# Fitting a minibinder to an Acinetobacter HEAT repeat protein

The site on this target, a HEAT repeat domain-containing protein from Acinetobacter, posed a problem of mixed chemistry. Hydrophobic side chains on its N-terminal helices lay beside a surface where aromatic rings were interspersed with lysine, arginine and glutamate. A binder had to cover nonpolar surface without leaving charges cut off from both water and a partner. All structures and outcomes here came from computational prediction, and none was measured experimentally.

Target sequence: MRNLLNKVKKLFGFKSMSQKMEQGNPYLKIDESKTTQEQCERLLLLEHEDHIEIIWDLQMRKDPYAIPYIKRAIFLKPHLAYLTSEEDSTYFKRCLWVLQEIGTVEAINLIEEYTHSDKEELAEQARYRIYRINGGT

Starting minibinder, 82 residues: SPYEDIFEAFKEQFPDEPELIELMEKLVEVIKKLANGEEITEEDKEVVKQSKEVAKHTDNPAMDRLYYLLLLQLGKLKRRNQ

The predicted pose of the binder on its target:
């Protein structure tokens, strides 16, 4: 476990590989049958099981329109009963990564605000996200 | 299946990382077992534990997606046993 974890950490010290996967992987495509607004509105609804796919889709779109919706979605995890979770870290990571990919001043400032959250898992993931944004120095 | 598509994308991205490829392959097998209602072993539980730690500390979209698909299957199992 320690060697594998160390190798994974070392791999993410190189340039981001997510752009390469986005271009060559069909599961990372946006849902062209829906607008950004439609995906954002669906993200806040509780009566479906597509939230992770929508967050992935919004990451691919990189549309700043999503920012206020991601802000709301960060706190929806406890209401998504179809996801088992004793921890929220990877859900927060997904949401914060969308903000990083949008990359506007507003989006980055929001990530920086979350580094001070009283929700420790959110604060931890926000600090990790800032570390990655700064090139992992 | 979406798990296998994600796994193939991962292999293309990290062809020289046999330990990560092995972990992801085992993770896909655990997800399939849970989807089919099969029992998981103590070795499978260790795969889940390792996958959780990798998912928390990486910027790998394929790993993140596989881990969330695992959570979906565990959630279904928990609801089915209630």
């Amino acid at each position: 476990m320690r060697n594998l974890l160390n190798k994974v950490k070392k791999l993410f010290g190189f340039k981001s590989m997510s752009q390469k996967m986005e271009q060559g992987n069909p599961y990372l495509k946006i849902d062209e049958s829906k607008t950004t607004q439609e995906q954002c509105e669906r993200l806040l609804l509780l009566e479906h099981e597509d939230h992770i796919e929508i967050i992935w889709d919004l990451q691919m779109r990189k549309d700043p329109y999503a920012i206020p919706y991601i802000k709301r979605a960060i706190f929806l995890k406890p209401h998504l009963a179809y996801l088992t979770s004793e921890e929220d870290s990877t859900y927060f990571k997904r949401c914060l990564w969308v903000l990083q990919e949008i990359g506007t001043v507003e989006a980055i400032n929001l990530i920086e605000e979350y580094t001070h959250s009283d929700k420790e898992e959110l604060a931890e993931q926000a600090r990790y996200r800032i570390y990655r944004i700064n090139g992992g120095t | 299946s979406p798990y296998e598509d994600i796994f193939e994308a991962f292999k293309e991205q990290f062809p020289d990382e046999p330990e990560l490829i092995e972990l992801m392959e085992k993770l896909v097998e655990v997800i399939k077992k849970l989807a089919n209602g099969e029992e998981i072993t103590e070795e499978d539980k260790e795969v889940v534990k390792q996958s959780k730690e990798v998912a928390k500390h990486t910027d790998n979209p394929a790993m993140d997606r596989l881990y969330y698909l695992l959570l979906l299957q565990l959630g279904k199992l928990k609801r089915r046993n209630q």

In the starting model, the binder's first three helices lay against the target's N-terminal region. The loop at binder positions 58 to 60 reached target K93, W97 and R129, and helix 4 ran past target W56 toward Y82. Each round made one or two substitutions in the parent, the best design up to that point, and was compared with it.

## The loop leading into helix 4

Round 1 changed D to W at position 59, and the predicted effect was negative. This loop aspartate had rested on target W97, hydrogen bonded to Y128 and formed salt bridges with R129 and R132. With tryptophan, the binder could not be placed reliably, so no new contacts could be read. Losing the charge that paired with two arginines was a likely cause.

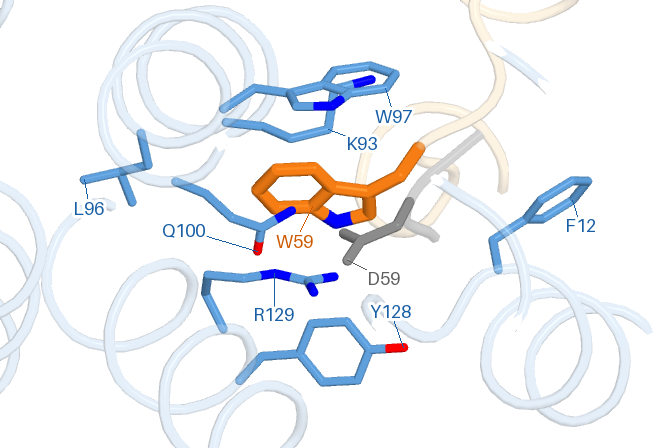
D to W at position 59, with the old side chain in gray, the new one in orange, and target residues including W97, Y128 and R129 in blue. Here and below, any dashes link polar atoms that lie close in one sampled model; the discussion ignores those that don't recur across predictions.

In round 2, D to S at position 64 came out far behind in the prediction. From helix 4, the aspartate had bridged to target K93 and R94. The serine variant gave no dependable model of the complex, but a short, neutral side chain would probably be a poor partner for two basic groups. The starting design remained the parent.

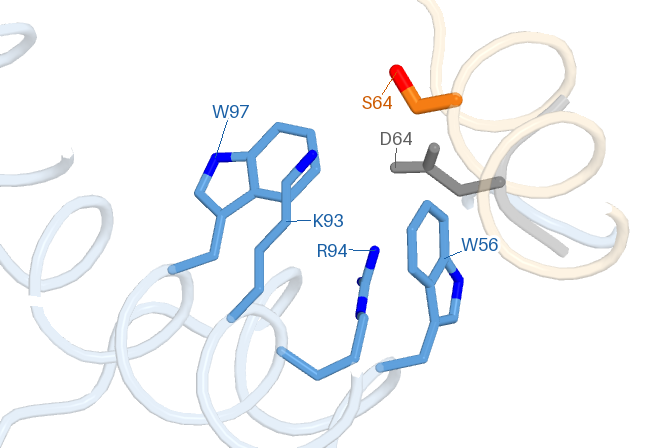
D to S at position 64, beside target W56, K93, R94 and W97.

Round 3 substituted N to V at position 60, and predicted affinity increased greatly. Both side chains lay against target F12, so the likely gain came from offering that ring a hydrocarbon surface in place of a polar amide. Binder D59 added a backbone hydrogen bond to target Y128, and binder F14 and Y68 reached target K20 and L83, respectively. Binder V54 and T58 gave up contacts with target V8 and F12. The V60 design became the parent.

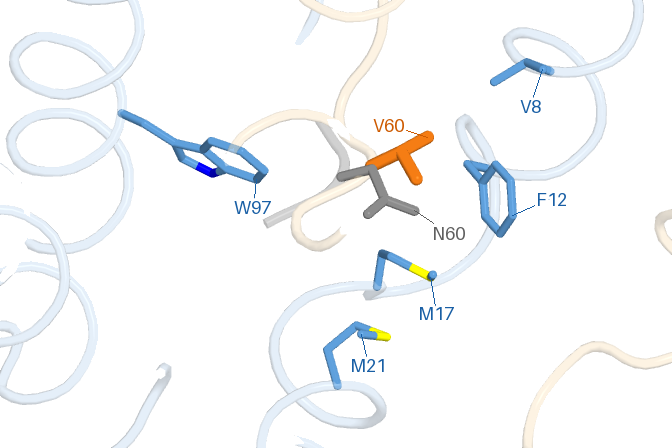
N to V at position 60, among target V8, F12, M17, M21 and W97.

## Helix 1, the loop and helix 4

Round 4 tried P to I at position 2, which left predicted binding about the same. The proline, at the start of helix 1, had touched target Y27, whereas isoleucine made no lasting contact. Binder D5 and R65 picked up contacts with that tyrosine, perhaps compensating. The substitution was not kept.

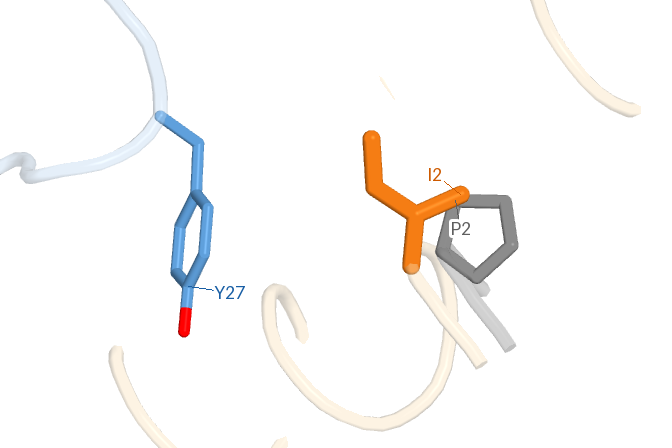
P to I at position 2, near target Y27.

In round 5, V to D at position 60 was predicted to impair binding severely. Aspartate still touched target F12 and even formed a salt bridge with target K20, but binder D59 lost its backbone hydrogen bond to target Y128, and binder P61 left target W56. With both asparagine and aspartate trailing valine, the position appeared to prefer a nonpolar group. The new ion pair probably did not repay the cost of stripping water from a carboxylate.

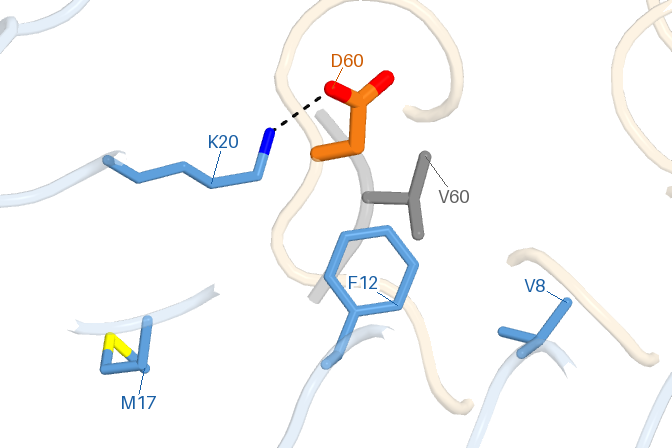
V to D at position 60, with target V8, F12, M17 and K20.

Round 6 combined P to L at position 61 with R to Y at position 79, and predicted affinity decreased. At the start of helix 4, proline had nestled among target M17, S18, M21, W56 and W97, while leucine reached only L28 and W97. At the far end, arginine had hydrogen bonded to the backbone of target A81 and Y82, while tyrosine found no stable partner. Either loss could have been responsible.

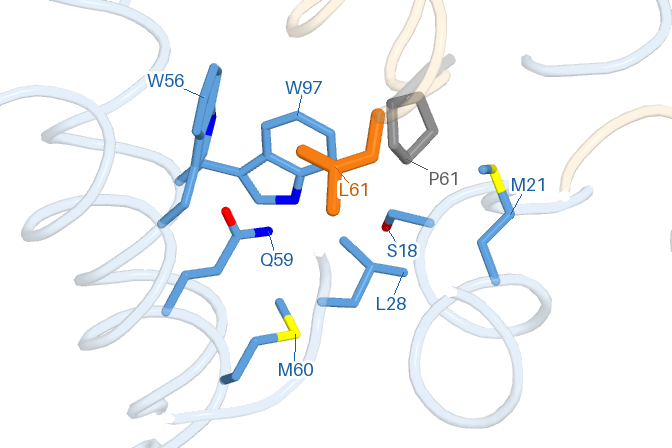
P to L at position 61, with target residues including M21, L28, W56 and W97.

For round 7, D to F at position 59, the predicted effect was strongly negative. Phenylalanine lay against target E22 and W97, giving up the aspartate's hydrogen bonds to target Y128 and its salt bridges with R129 and R132. As in round 1, an aromatic ring seemed unable to stand in for that polar network.

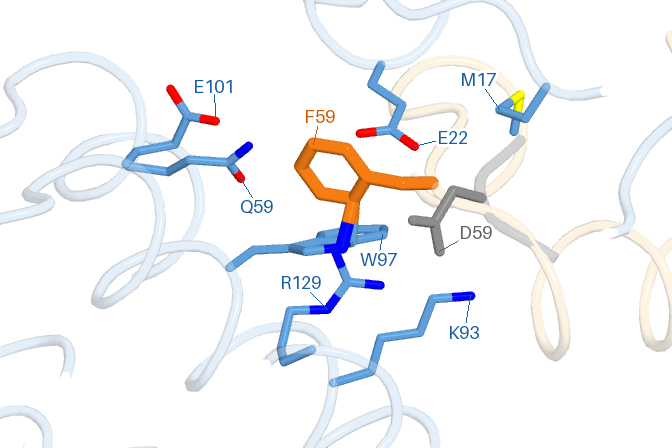
D to F at position 59, with target residues including E22, W97 and R129.

Round 8 paired D to R at position 64 with R to K at position 65, and the design came out far behind in the prediction. In the parent, D64 had paired with target K93 and R94, and R65 with target E53. The variant had no trustworthy binding geometry. Placing a positive charge beside two basic target residues was a plausible cause, though this round alone could not separate the substitutions.

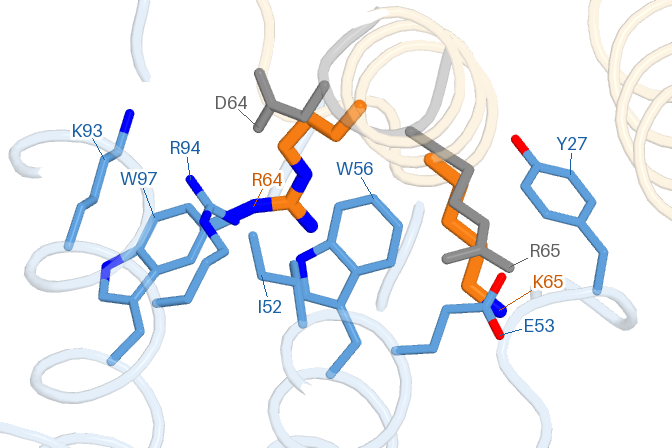
D to R at position 64 and R to K at position 65, near target E53, W56, K93 and R94.

## The face toward the target's N-terminal helices

Round 9 made E to F at position 17 and L to V at position 23, with no appreciable change in predicted affinity. In the loop after helix 1, phenylalanine touched target L11 just as glutamate had. In helix 2, the shorter valine lost the leucine's contact with target L4. The two effects might have been small or might have cancelled, and the parent was retained.

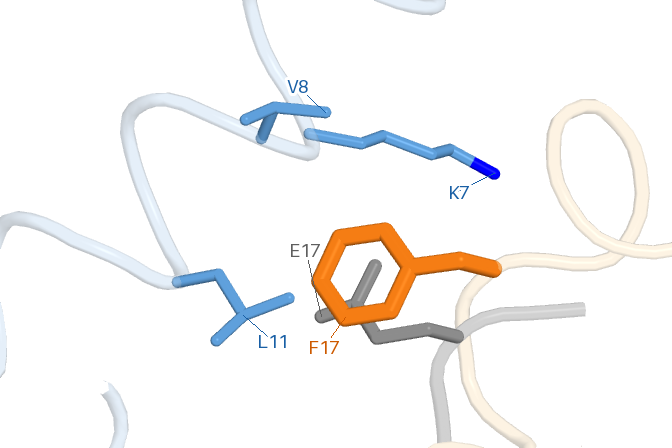
E to F at position 17, beside target K7, V8 and L11.

With Q to W at position 50 in round 10, predicted affinity decreased sharply. The helix 3 glutamine had touched target M1, whereas tryptophan spread across target L5, V8 and F12. Other contacts in this region rearranged, and the distant binder R79 lost its hydrogen bond to the backbone of target Y82. The bulky ring may have gained local packing at the expense of the overall fit.

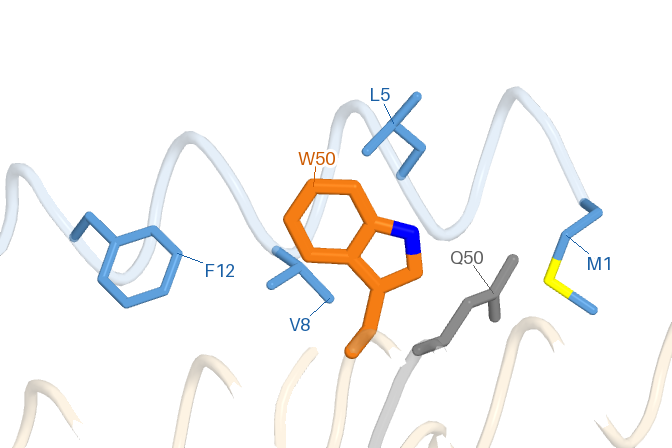
Q to W at position 50, with target M1, L5, V8 and F12.

Round 11 changed T to W at position 58 and was predicted to impair binding greatly. This loop position kept its backbone hydrogen bond to target K93 and its contact with V8, while exchanging target K9 for F12. Nearby, binder K56 lost its hold on target S89 and Q125. Crowding of the loop was a possible explanation, although new polar contacts also appeared and the picture was mixed.

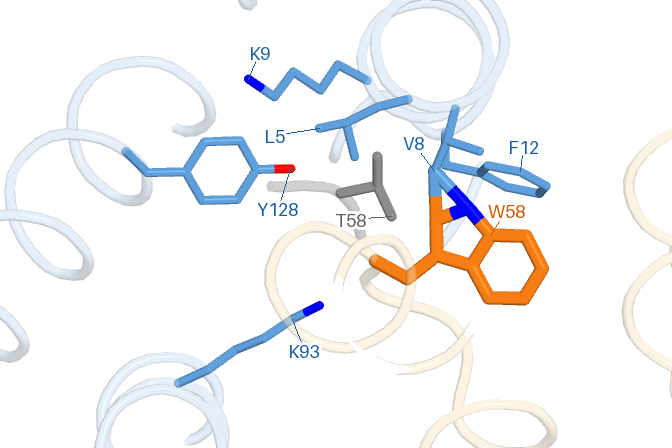
T to W at position 58, with target residues including V8, K9, F12 and K93.

In round 12, F to Q at position 10 came out behind in the prediction. The helix 1 phenylalanine had rested against target F12 and M21, and glutamine kept neither contact. The binder shifted on the target, with its F14 leaving target K20 and its L23 leaving target L4. The ring had probably helped seat this face on the nonpolar patch.

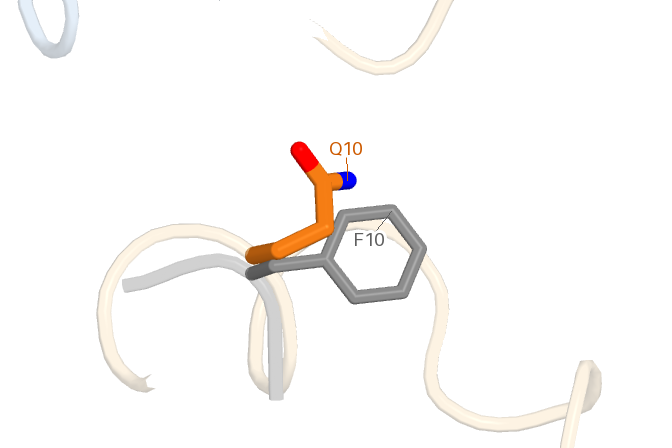
F to Q at position 10, with the old binder overlaid on the new pose and no target residue near enough to draw.

## Helix 4 and its surroundings

Round 13 introduced Q to E at position 73 and L to Y at position 74, and the pair was predicted to improve binding. Neither helix 4 position made a persistent target contact before or after. Elsewhere, binder E17 gained a contact with target M21, and binder R65 with target L28. An indirect effect on helix placement was possible, but the contacts did not explain the gain or show which substitution mattered. Both were carried forward with V60 in the new parent.

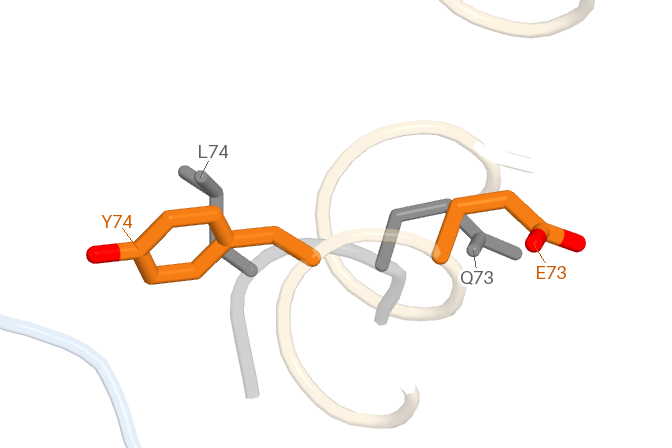
Q to E at position 73 and L to Y at position 74, with no target residue close enough to show.

Round 14 tested D to M at position 59, and the predicted effect was large and negative. Methionine lay against target E22, W97 and R129 but made none of the aspartate's salt bridges or hydrogen bonds. It did remove a close approach of like charges with target E22. Any relief was apparently outweighed by losing the pairing with target R129 and R132.

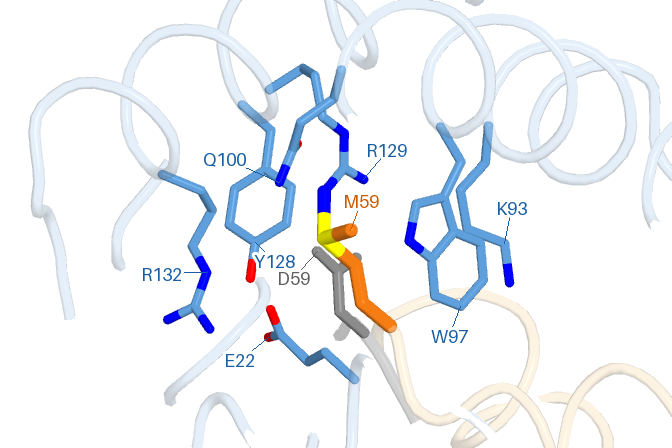
D to M at position 59, with target residues including E22, W97, R129 and R132.

In round 15, Y to F at position 67 and Y to F at position 68 together decreased predicted affinity by a wide margin. Position 67 lost its contact with target T90, while position 68 kept target I52 and traded L83 for R94. The binder also moved as a whole. Only two hydroxyl groups had been removed, suggesting that one or both helped position helix 4, although neither had shown a hydrogen bond to the target.

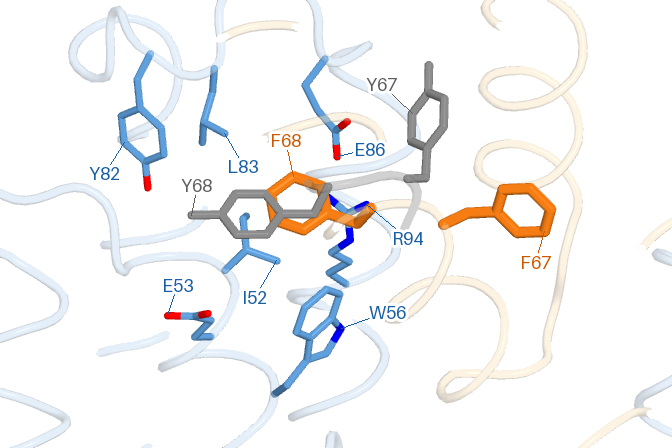
Y to F at positions 67 and 68, with target residues including I52, L83 and R94.

Round 16 combined E to K at position 8 with Y to G at position 68, and it came out behind in the prediction. Position 8, in helix 1, had no consistent target contact with either charge. The tyrosine had covered target I52 and L83, whereas glycine only grazed I52. Lost packing and glycine's low helix propensity were reasonable explanations, but a contribution from the charge reversal could not be excluded.

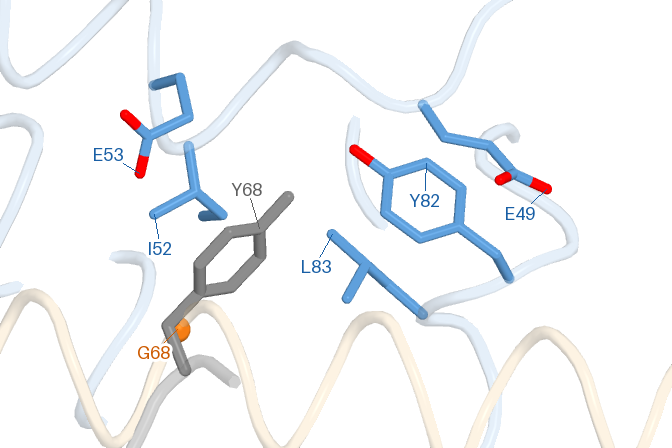
Y to G at position 68, with target residues including I52, Y82 and L83.

## The target's N-terminal region and basic patch

Round 17 substituted Q to S at position 13, and the predicted effect was neutral. Glutamine, at the end of helix 1, had touched target G24, and serine instead made a backbone hydrogen bond with target K20. The binder settled into a different position, gaining some contacts and losing others in what seemed an even trade. The parent kept Q13.

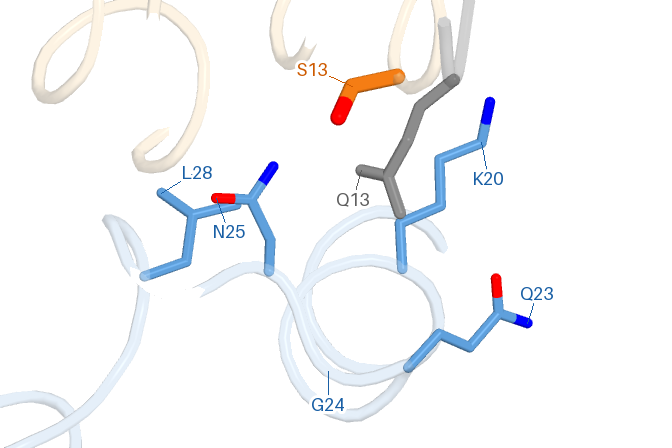
Q to S at position 13, with target residues including K20, G24 and N25.

In round 18, R to K at position 65 came out about level in the prediction and was not adopted. Lysine preserved the salt bridge with target E53 and the contact with Y27. It lost the arginine's hydrogen bond to the target Y27 backbone and its packing against L28 and W56, so positive charge seemed to be the main requirement. This also pointed to position 64 as the likelier source of the loss in round 8, although the parents differed.

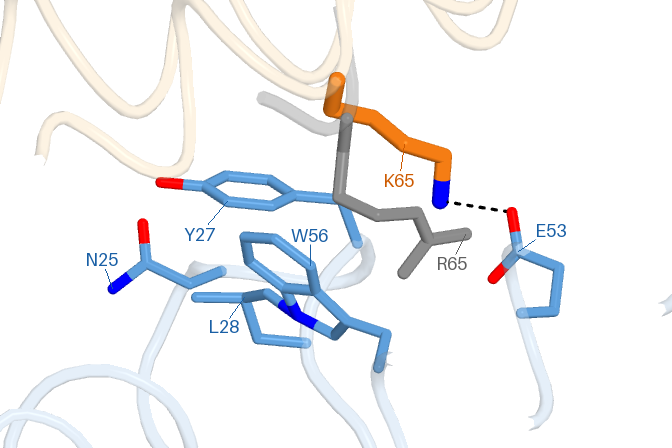
R to K at position 65, beside target Y27, L28, E53 and W56.

Round 19 made E to W at position 19 and D to W at position 59, which were predicted to impair binding heavily. In helix 2, W19 kept contact with target L4 and K7 and added V8, but lost the salt bridge to K7. Binder W59 lay against target W97, R129 and R132 without the aspartate's polar bonds, and the binder changed position. Earlier rounds made position 59 a likely contributor, while the share due to position 19 remained unknown.

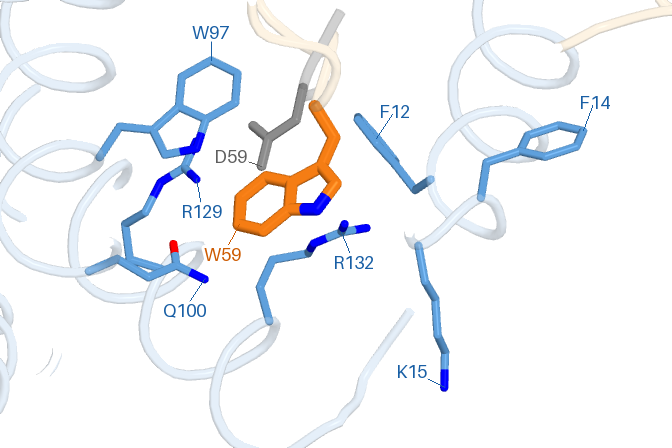
D to W at position 59, with target residues including F12, W97, R129 and R132.

## The whole interface

The best design was the one from round 13, carrying N to V at position 60, Q to E at position 73 and L to Y at position 74. It came out far ahead of the start in the prediction, and its interface was modelled with confidence.

Final sequence: SPYEDIFEAFKEQFPDEPELIELMEKLVEVIKKLANGEEITEEDKEVVKQSKEVAKHTDVPAMDRLYYLLLLEYGKLKRRNQ

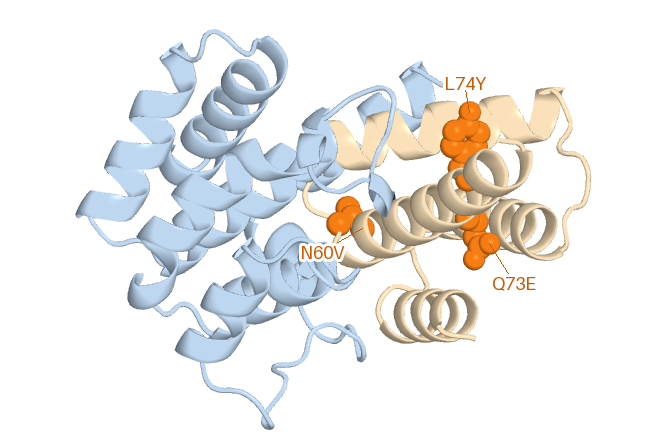
The final complex, with the target in pale blue, the binder in pale orange and the side chains that differ from the start as orange spheres.

The predictions favored a binder with two carboxylates facing the target's basic patch. In the final model, binder D59 engaged target Y128, R129 and R132, and binder D64 paired with target K93. Every design that replaced either aspartate fell behind. Between them, the predictions favored a compact nonpolar residue at position 60, where valine met target F12 or, in the final model, M21. Binder P61 sat next to it against target W56 and W97, though its contribution was never isolated.

Around this core, the favored binder kept a positive charge at position 65 for target E53, with arginine and lysine about equal. It also kept phenylalanine at position 10 and the tyrosine pair at 67 and 68, which faced target T90, I52 and L83. Binder E73 and Y74 were favored together despite lying outside the contact surface, while positions 2, 13, 17 and 23 tolerated the substitutions tried. The predictions argued against tryptophan at positions 50 and 58, an amide or carboxylate at position 60, and any exchange of the salt bridges at position 59 for hydrophobic bulk.